Designing a minibinder for a Paracoccus CoA-binding protein

The target is a CoA-binding domain-containing protein from Paracoccus, possibly just one domain of it.

Target sequence: MGFAILRDVGSSPMDEDIARVAQSTRCIAVVGLSPNELRPAWGVARYLKSQGIRVIPVNPGHAGTEILDEVVYGDLASIPADIRVDMVDIFRRAEAVPAIVEEAMRVLPHLETIWMQLGITHAEAASAARARGLTVIEDRCPKIEFPRFL

The site is mostly loops, with hydrophobic side chains bordered by positive charges. Against it sits a 91-residue helical minibinder.

Starting binder sequence: QSEEVMEEAIRLLRKYLGDKDALEVLEKRLREGYTLDEIIDIFANYVYNESYPVEKFFSFMGGLPLTGDLIYEIHTILLEARRIIEEMLNQ

Modelled complex:
């Protein structure tokens, strides 16, 4: 667990948000999930699934295939309406974030959380999502954070 | 990147990265003149840009049989090292 050594572990306003997200999140759309186990997104998605959270893979290059026993959708709009996605976990560089967040807010009626992976931040997109009442977590990984609160 | 920043990056990698083979490669890359920012960008491309060739990344990492979990651990350590160095330089 080399990650925990470098990060400040304890109570903070972001820790309160992460604790609530970890405890309440049931279905995560992982944007940028690849079937290649050598890419970190796969290991993060497998961890989330192991915690009883449903993972919906979103990747235009793999649409119609399966990853971790789930159908891959080409975009967020293609996810069937009866799947209640409450979090979008973004495995894309910051330049792609605004379009993903805009689509998520437009097409996911049960969305509660936008999550941007390690090293990924976007102040304007985060502000837009928060103005709509969403929780926004930037520059974090749920495989690192969720064990701290479960 | 100054020699001081390079040496501090190496010190932090030695402190936090347990995989000795990966450490040796990264230390070599830093001594060859790659900056910490350049190494972070290479990792970010591999992690977040599926068009980035797998072979190119693994060649940069000395052909080591790195797992996805170890790659993400290294990416995390590199990001934290940059943050620590930036804070140190702002004092």
């Amino acid at each position: 667990m080399g990650f925990a050594i470098l990060r400040d572990v304890g109570s903070s306003p972001m820790d309160e948000d992460i604790a609530r997200v970890a405890q309440s999140t049931r279905c995560i759309a992982v944007v940028g999930l690849s079937p290649n186990e050598l890419r970190p997104a796969w290991g993060v998605a497998r961890y989330l699934k192991s915690q009883g959270i449903r993972v919906i893979p979103v990747n235009p290059g793999h649409a119609g295939t399966e990853i971790l026993d789930e159908v891959v959708y080409g975009d967020l709009a293609s996810i069937p309406a009866d799947i209640r996605v409450d979090m979008v976990d973004i495995f894309r560089r910051a330049e792609a974030v605004p379009a993903i967040v805009e689509e998520a807010m437009r097409v996911l009626p049960h969305l509660e959380t936008i999550w941007m992976q390690l090293g990924i931040t976007h102040a304007e997109a985060a502000s837009a999502a928060r103005a709509r009442g969403l929780t926004v977590i930037e520059d974090r990984c749920p495989k690192i954070e969720f064990p701290r609160f479960l | 990147q100054s020699e001081e920043v390079m040496e501090e990056a190496i010190r932090l990698l030695r402190k936090y990265l347990g995989d000795k083979d990966a450490l040796e490669v990264l230390e070599k890359r830093l001594r060859e003149g790659y900056t910490l920012d350049e190494i972070i960008d290479i990792f970010a491309n591999y992690v977040y840009n599926e068009s980035y060739p797998v072979e190119k990344f693994f060649s940069f990492m000395g052909g080591l049989p790195l797992t996805g979990d170890l790659i993400y651990e290294i990416h995390t350590i590199l990001l934290e090292a940059r943050r620590i160095i930036e804070e140190m330089l702002n004092q």

The target's P40, V44, F91 and L118 form a hydrophobic patch, with R7, R39, R92, R93 and K143 around it. The binder meets it mainly with helices 3 and 5. All structures and effects here are computed by a prediction model, not measured. Each design mutates the parent sequence, meaning the best binder so far, and is compared with it.

1. What does D41->E, in helix 3, do? Result: predicted binding is about the same, and the parent sequence stays. Both acids form a salt bridge with the target's R93, so this pairing seems to tolerate an extra carbon of reach.

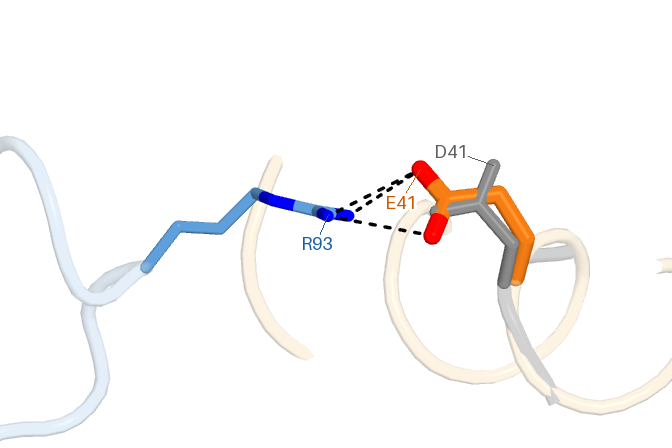
D41->E beside target R93, with the old side chain gray, the new one orange and target residues blue. In every panel, a dashed line is a polar contact in that particular model; the text goes by what most predictions agree on, which may be fewer bonds.

2. How does E80->P, in helix 5, fare? Result: it is a poorer predicted binder and is dropped. E80 lies against target L6 and forms a salt bridge with R7, whereas proline touches I5 and L6 with no bridge. Binder Y16 also loses target L6, and binder Y72 loses its hydrogen bond to the target's L118 backbone. Proline lacks the backbone NH that a helix needs, so distortion may explain these wider losses.

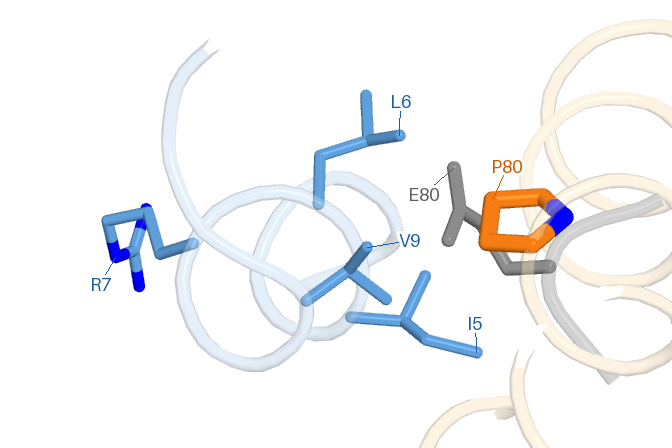
E80->P with target I5, L6, R7 and V9.

3. What happens with D41->N, E50->K in a loop, and V54->I in helix 4? Result: the design is predicted to bind more weakly and is discarded. N41 gives up the salt bridge with target R93. E50 hydrogen-bonds to target S34 and N59 and pairs with R92; lysine loses all this and brings a positive charge near that arginine. I54 gains contact with target L38. The charge changes are the likely cause, though no mutation is tested alone.

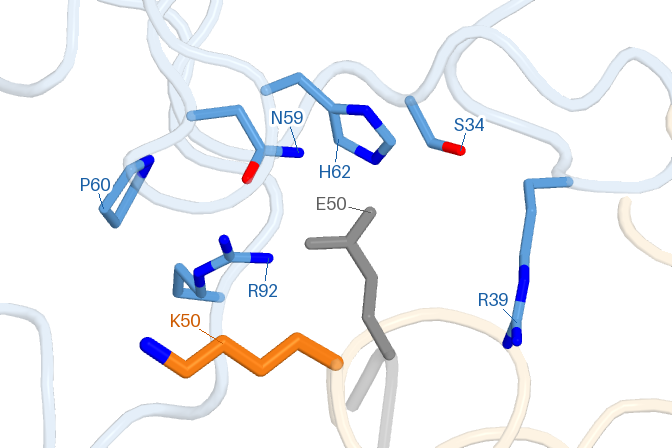
E50->K with target S34, R39, N59, P60, H62 and R92.

4. What about Y72->V, in helix 5? Result: it is predicted to be harmless but no better, so tyrosine stays. Y72 covers target P40, V44, F91, L118 and C141, and hydrogen-bonds to Q117 and the L118 backbone. Valine reaches only P40 and I144. Binder T76 also picks up target I144, while binder E50 loses S34. Tyrosine's many contacts are apparently dispensable.

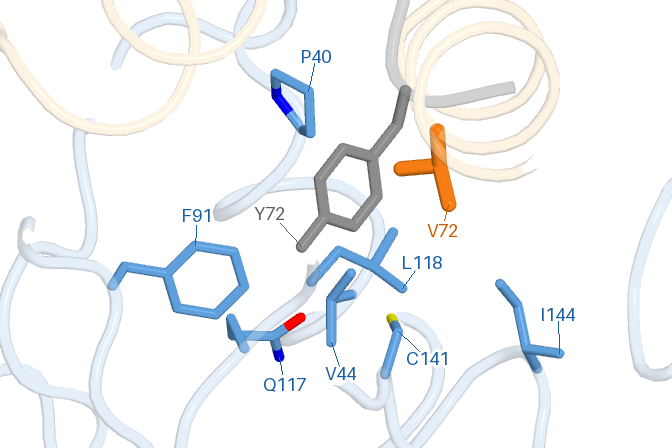
Y72->V with target P40, V44, F91, Q117, L118, C141 and I144.

5. How does V47->I, in helix 3, compare? Result: it comes out ahead in the prediction and becomes the parent sequence. Valine touches target P40 and F91, while isoleucine keeps only P40, and binder E73 gains target M1. A slightly larger hydrophobic side chain may fit better here, but the contacts do not explain the gain.

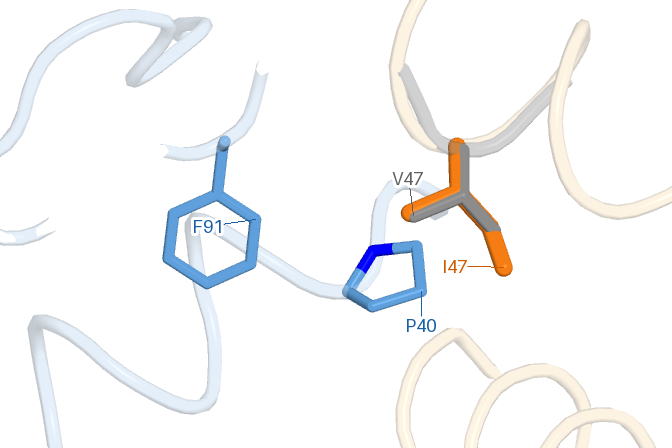
V47->I with target P40 and F91.

6. What does the loop mutation L66->R do? Result: it is predicted to be harmful, and leucine stays. Either side chain only grazes target L38, and binder E73 shifts from target M1 to F3. These contacts offer little explanation; arginine may unsettle the binder's loop or be unwelcome near a positive surface.

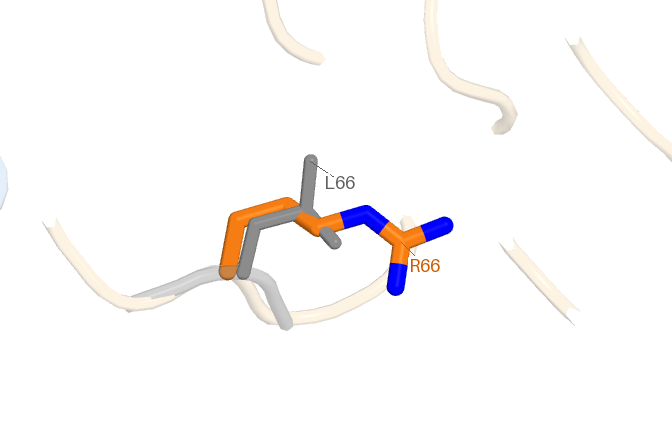
L66->R, with no target residue near enough to be drawn.

7. What if the loop mutation N49->D is combined with Y72->S? Result: this is a better predicted binder, and both mutations enter the parent sequence. N49 brushes target R39, while aspartate makes no lasting contact. Serine gives up tyrosine's hydrogen bonds and touches only target P40. Binder Y48 gains target R93 and binder H75 gains L118, while binder E73 and I77 lose target M1 and F3. The added negative charge or the shifted packing may help, but neither mutation can be credited alone.

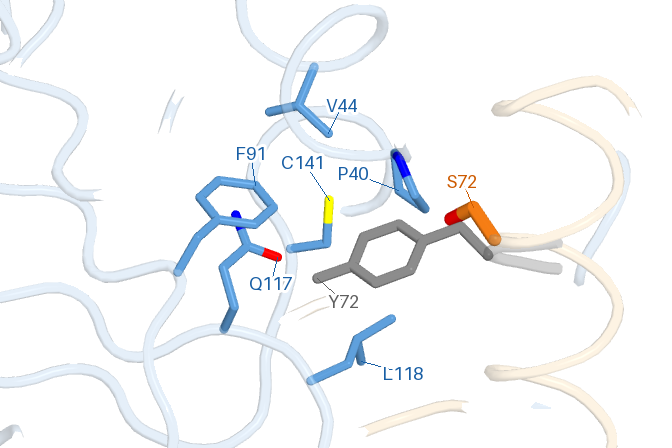
Y72->S with target P40, V44, F91, Q117, L118 and C141.

8. How does E80->I fare? Result: the prediction hardly moves, and glutamate stays. In this parent sequence E80 touches only target L6, as does isoleucine. Losing the acid is tolerated here, which suggests that proline's earlier cost came from its effect on the helix.

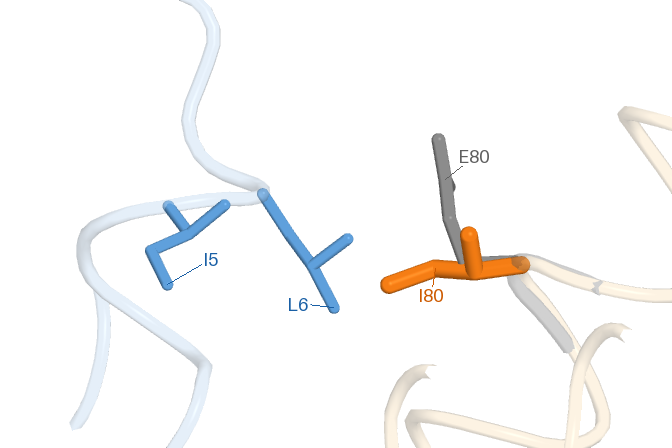
E80->I with target I5 and L6.

9. What follows from A44->L and Y48->R in helix 3, with R83->K in helix 5? Result: the design comes out far behind in the prediction and is dropped. In the parent sequence, A44 touches target R93 and R83 pairs with target D139. Y48 nestles among target F91, R92, R93, Q117 and I120 and hydrogen-bonds to the L118 backbone. The mutant cannot be placed reliably on the target, so its contacts are unknown. Replacing the well-embedded tyrosine is a plausible cause, but the other mutations may contribute.

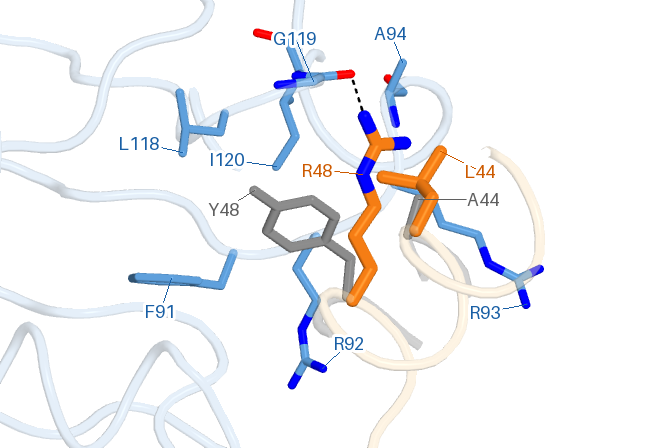
Y48->R and A44->L with target F91, R92, R93, A94, L118, G119 and I120.

10. What about I42->T in helix 3, together with V54->E and S72->W? Result: the design is predicted to bind more tightly and becomes the parent sequence. Position 42 stays clear of the target. V54 only skims target R39, while glutamate hydrogen-bonds to N36. Tryptophan extends from target P40 across V44, F91, Q117, L118 and C141, and binder T76 replaces H75 against L118. A broad ring suits this largely hydrophobic patch, though the gain belongs to the three mutations together.

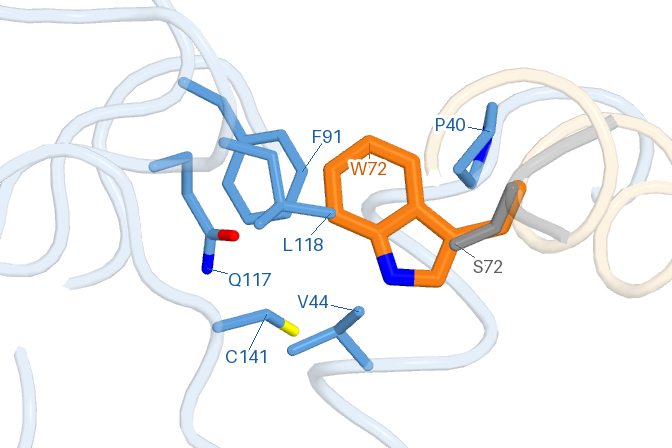
S72->W with target P40, V44, F91, Q117, L118 and C141.

11. What does Y48->R do on its own? Result: it is a poorer predicted binder, so tyrosine stays. Arginine keeps the hydrogen bond to the target's L118 backbone and adds one to G119, but loses the ring's contacts with F91 and Q117. Binder E50 gains hydrogen bonds to target S34 and H62, while binder D41 loses its bridge to R93. Extra hydrogen bonds seem not to repay swapping a ring for a positive charge beside target R92 and R93.

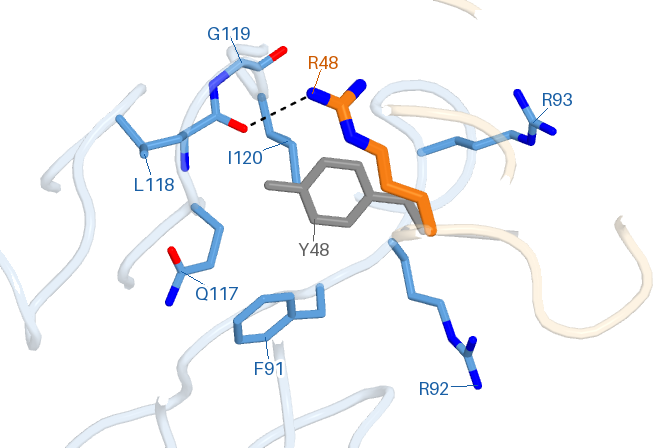
Y48->R with target F91, R92, R93, Q117, L118, G119 and I120.

12. How do Y46->W, in helix 3, and E50->D compare? Result: predicted binding is essentially unchanged, and neither is kept. Like tyrosine, tryptophan rests against target L38 and R39 and hydrogen-bonds with both. Aspartate preserves glutamate's links to target N59 and R92, and the backbones of binder D49 and D50 gain hydrogen bonds to R39. Keeping a ring and an acid appears to be enough.

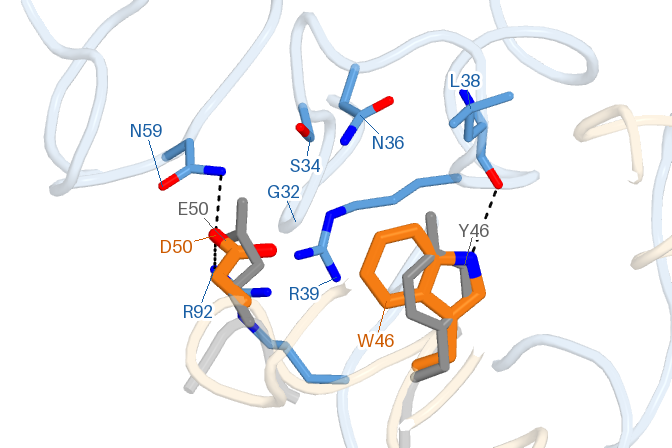
Y46->W and E50->D with target G32, S34, N36, L38, R39, N59 and R92.

13. What happens with A44->Q, N45->Y and Y46->F, all in helix 3? Result: together they are predicted to be neutral, and the parent sequence stands. Q44 makes only glancing contact with target R93, L118 and G119. Y45 keeps asparagine's hydrogen bond to R93 and also leans against it, and binder H75 gains target L118. F46 retains its contacts with target L38 and R39 but cannot hydrogen-bond to the L38 backbone, suggesting that the ring matters more than the hydroxyl.

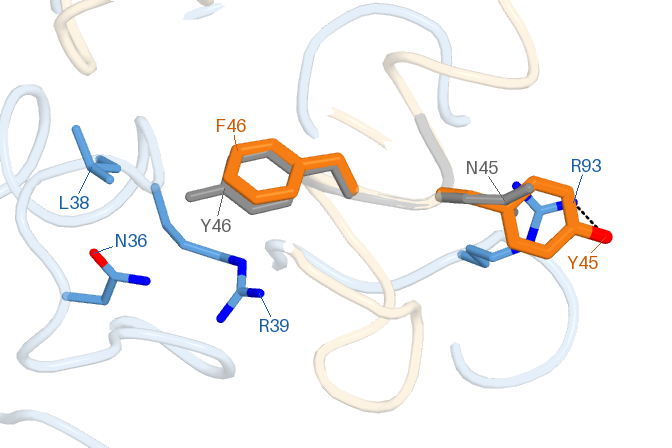
Y46->F and N45->Y with target N36, L38, R39 and R93.

14. What about A44->M with E80->I? Result: the design is level with the parent sequence in the prediction and is not adopted. Methionine reaches target R93 and G119, where alanine just brushes R93. Isoleucine trades E80's salt bridge with target R7, present in this parent sequence, for contact with I5. Binder H75 hydrogen-bonds to the target's L118 backbone, while binder R83 nears the positive target R140. These changes may be minor or may cancel.

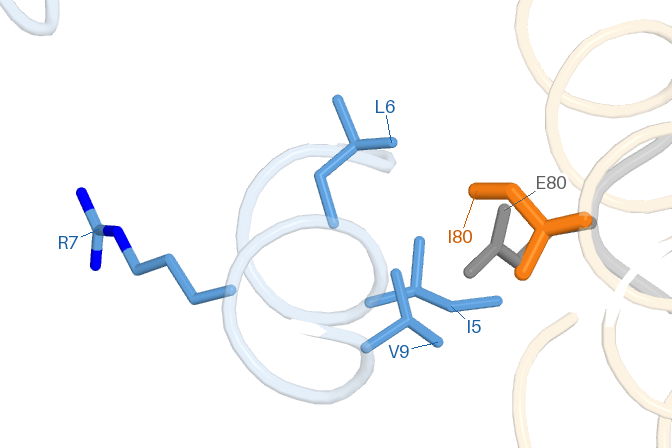
E80->I with target I5, L6, R7 and V9.

15. How does A44->M fare with R83->E? Result: predicted binding again stays about the same, and neither is kept. Methionine touches target G119, and binder H75 gains contact and a hydrogen bond with target L118. Glutamate turns R83's potential repulsion with target R7 into a salt bridge. That bridge may add little because it lies at the rim, where water weakens charge pairs.

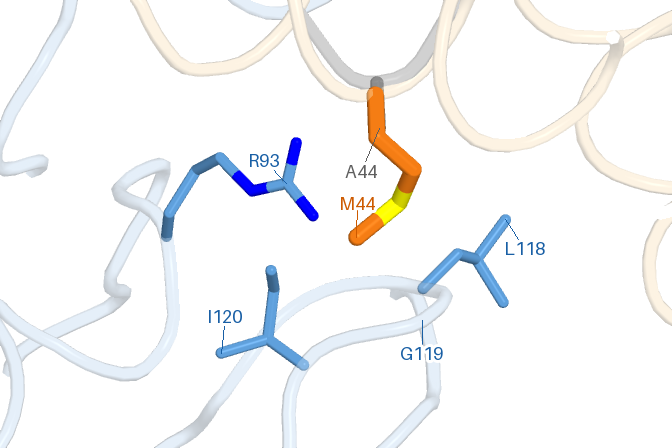
A44->M with target R93, L118, G119 and I120.

The best overall is design 10, a far better predicted binder than the start, with a confidently modelled interface. It carries I42->T, V47->I, N49->D, V54->E and Y72->W.

Final binder sequence: QSEEVMEEAIRLLRKYLGDKDALEVLEKRLREGYTLDEIIDTFANYIYDESYPEEKFFSFMGGLPLTGDLIWEIHTILLEARRIIEEMLNQ

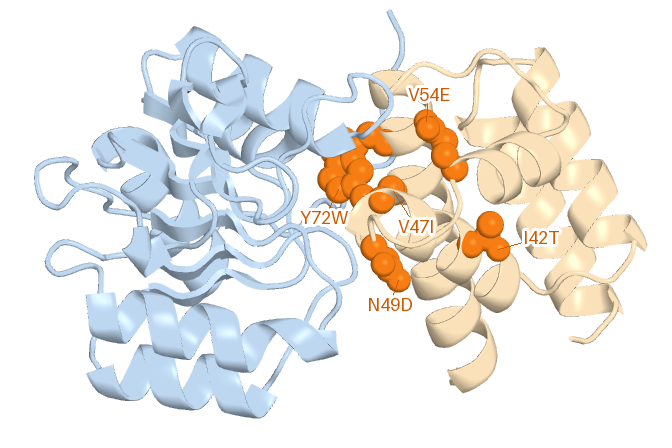
The final complex, with the target pale blue, the binder pale orange and side chains that differ from the start as orange spheres.

The predictions favor a hydrophobic center bordered by acids. On the binder, that means tyrosine at 48 beside target F91, isoleucine at 47 against P40, and an aromatic ring at 46 against L38 and R39. Binder F58, I71, T76 and L79 add packing but are untested. Tryptophan at 72 covers the hydrophobic patch in the best design, although small residues also do well there.

Around the center, the predictions favor either acid at binder positions 41 and 50, facing target R93 and R92. The best design also has D49, E54 by target N36, and the untested D69 by target K143. Positions 44, 45, 80 and 83 accept some changes without predicted gain. The choices to avoid are arginine at 48 or 66, proline at 80, and probably losing the acids at 41 and 50.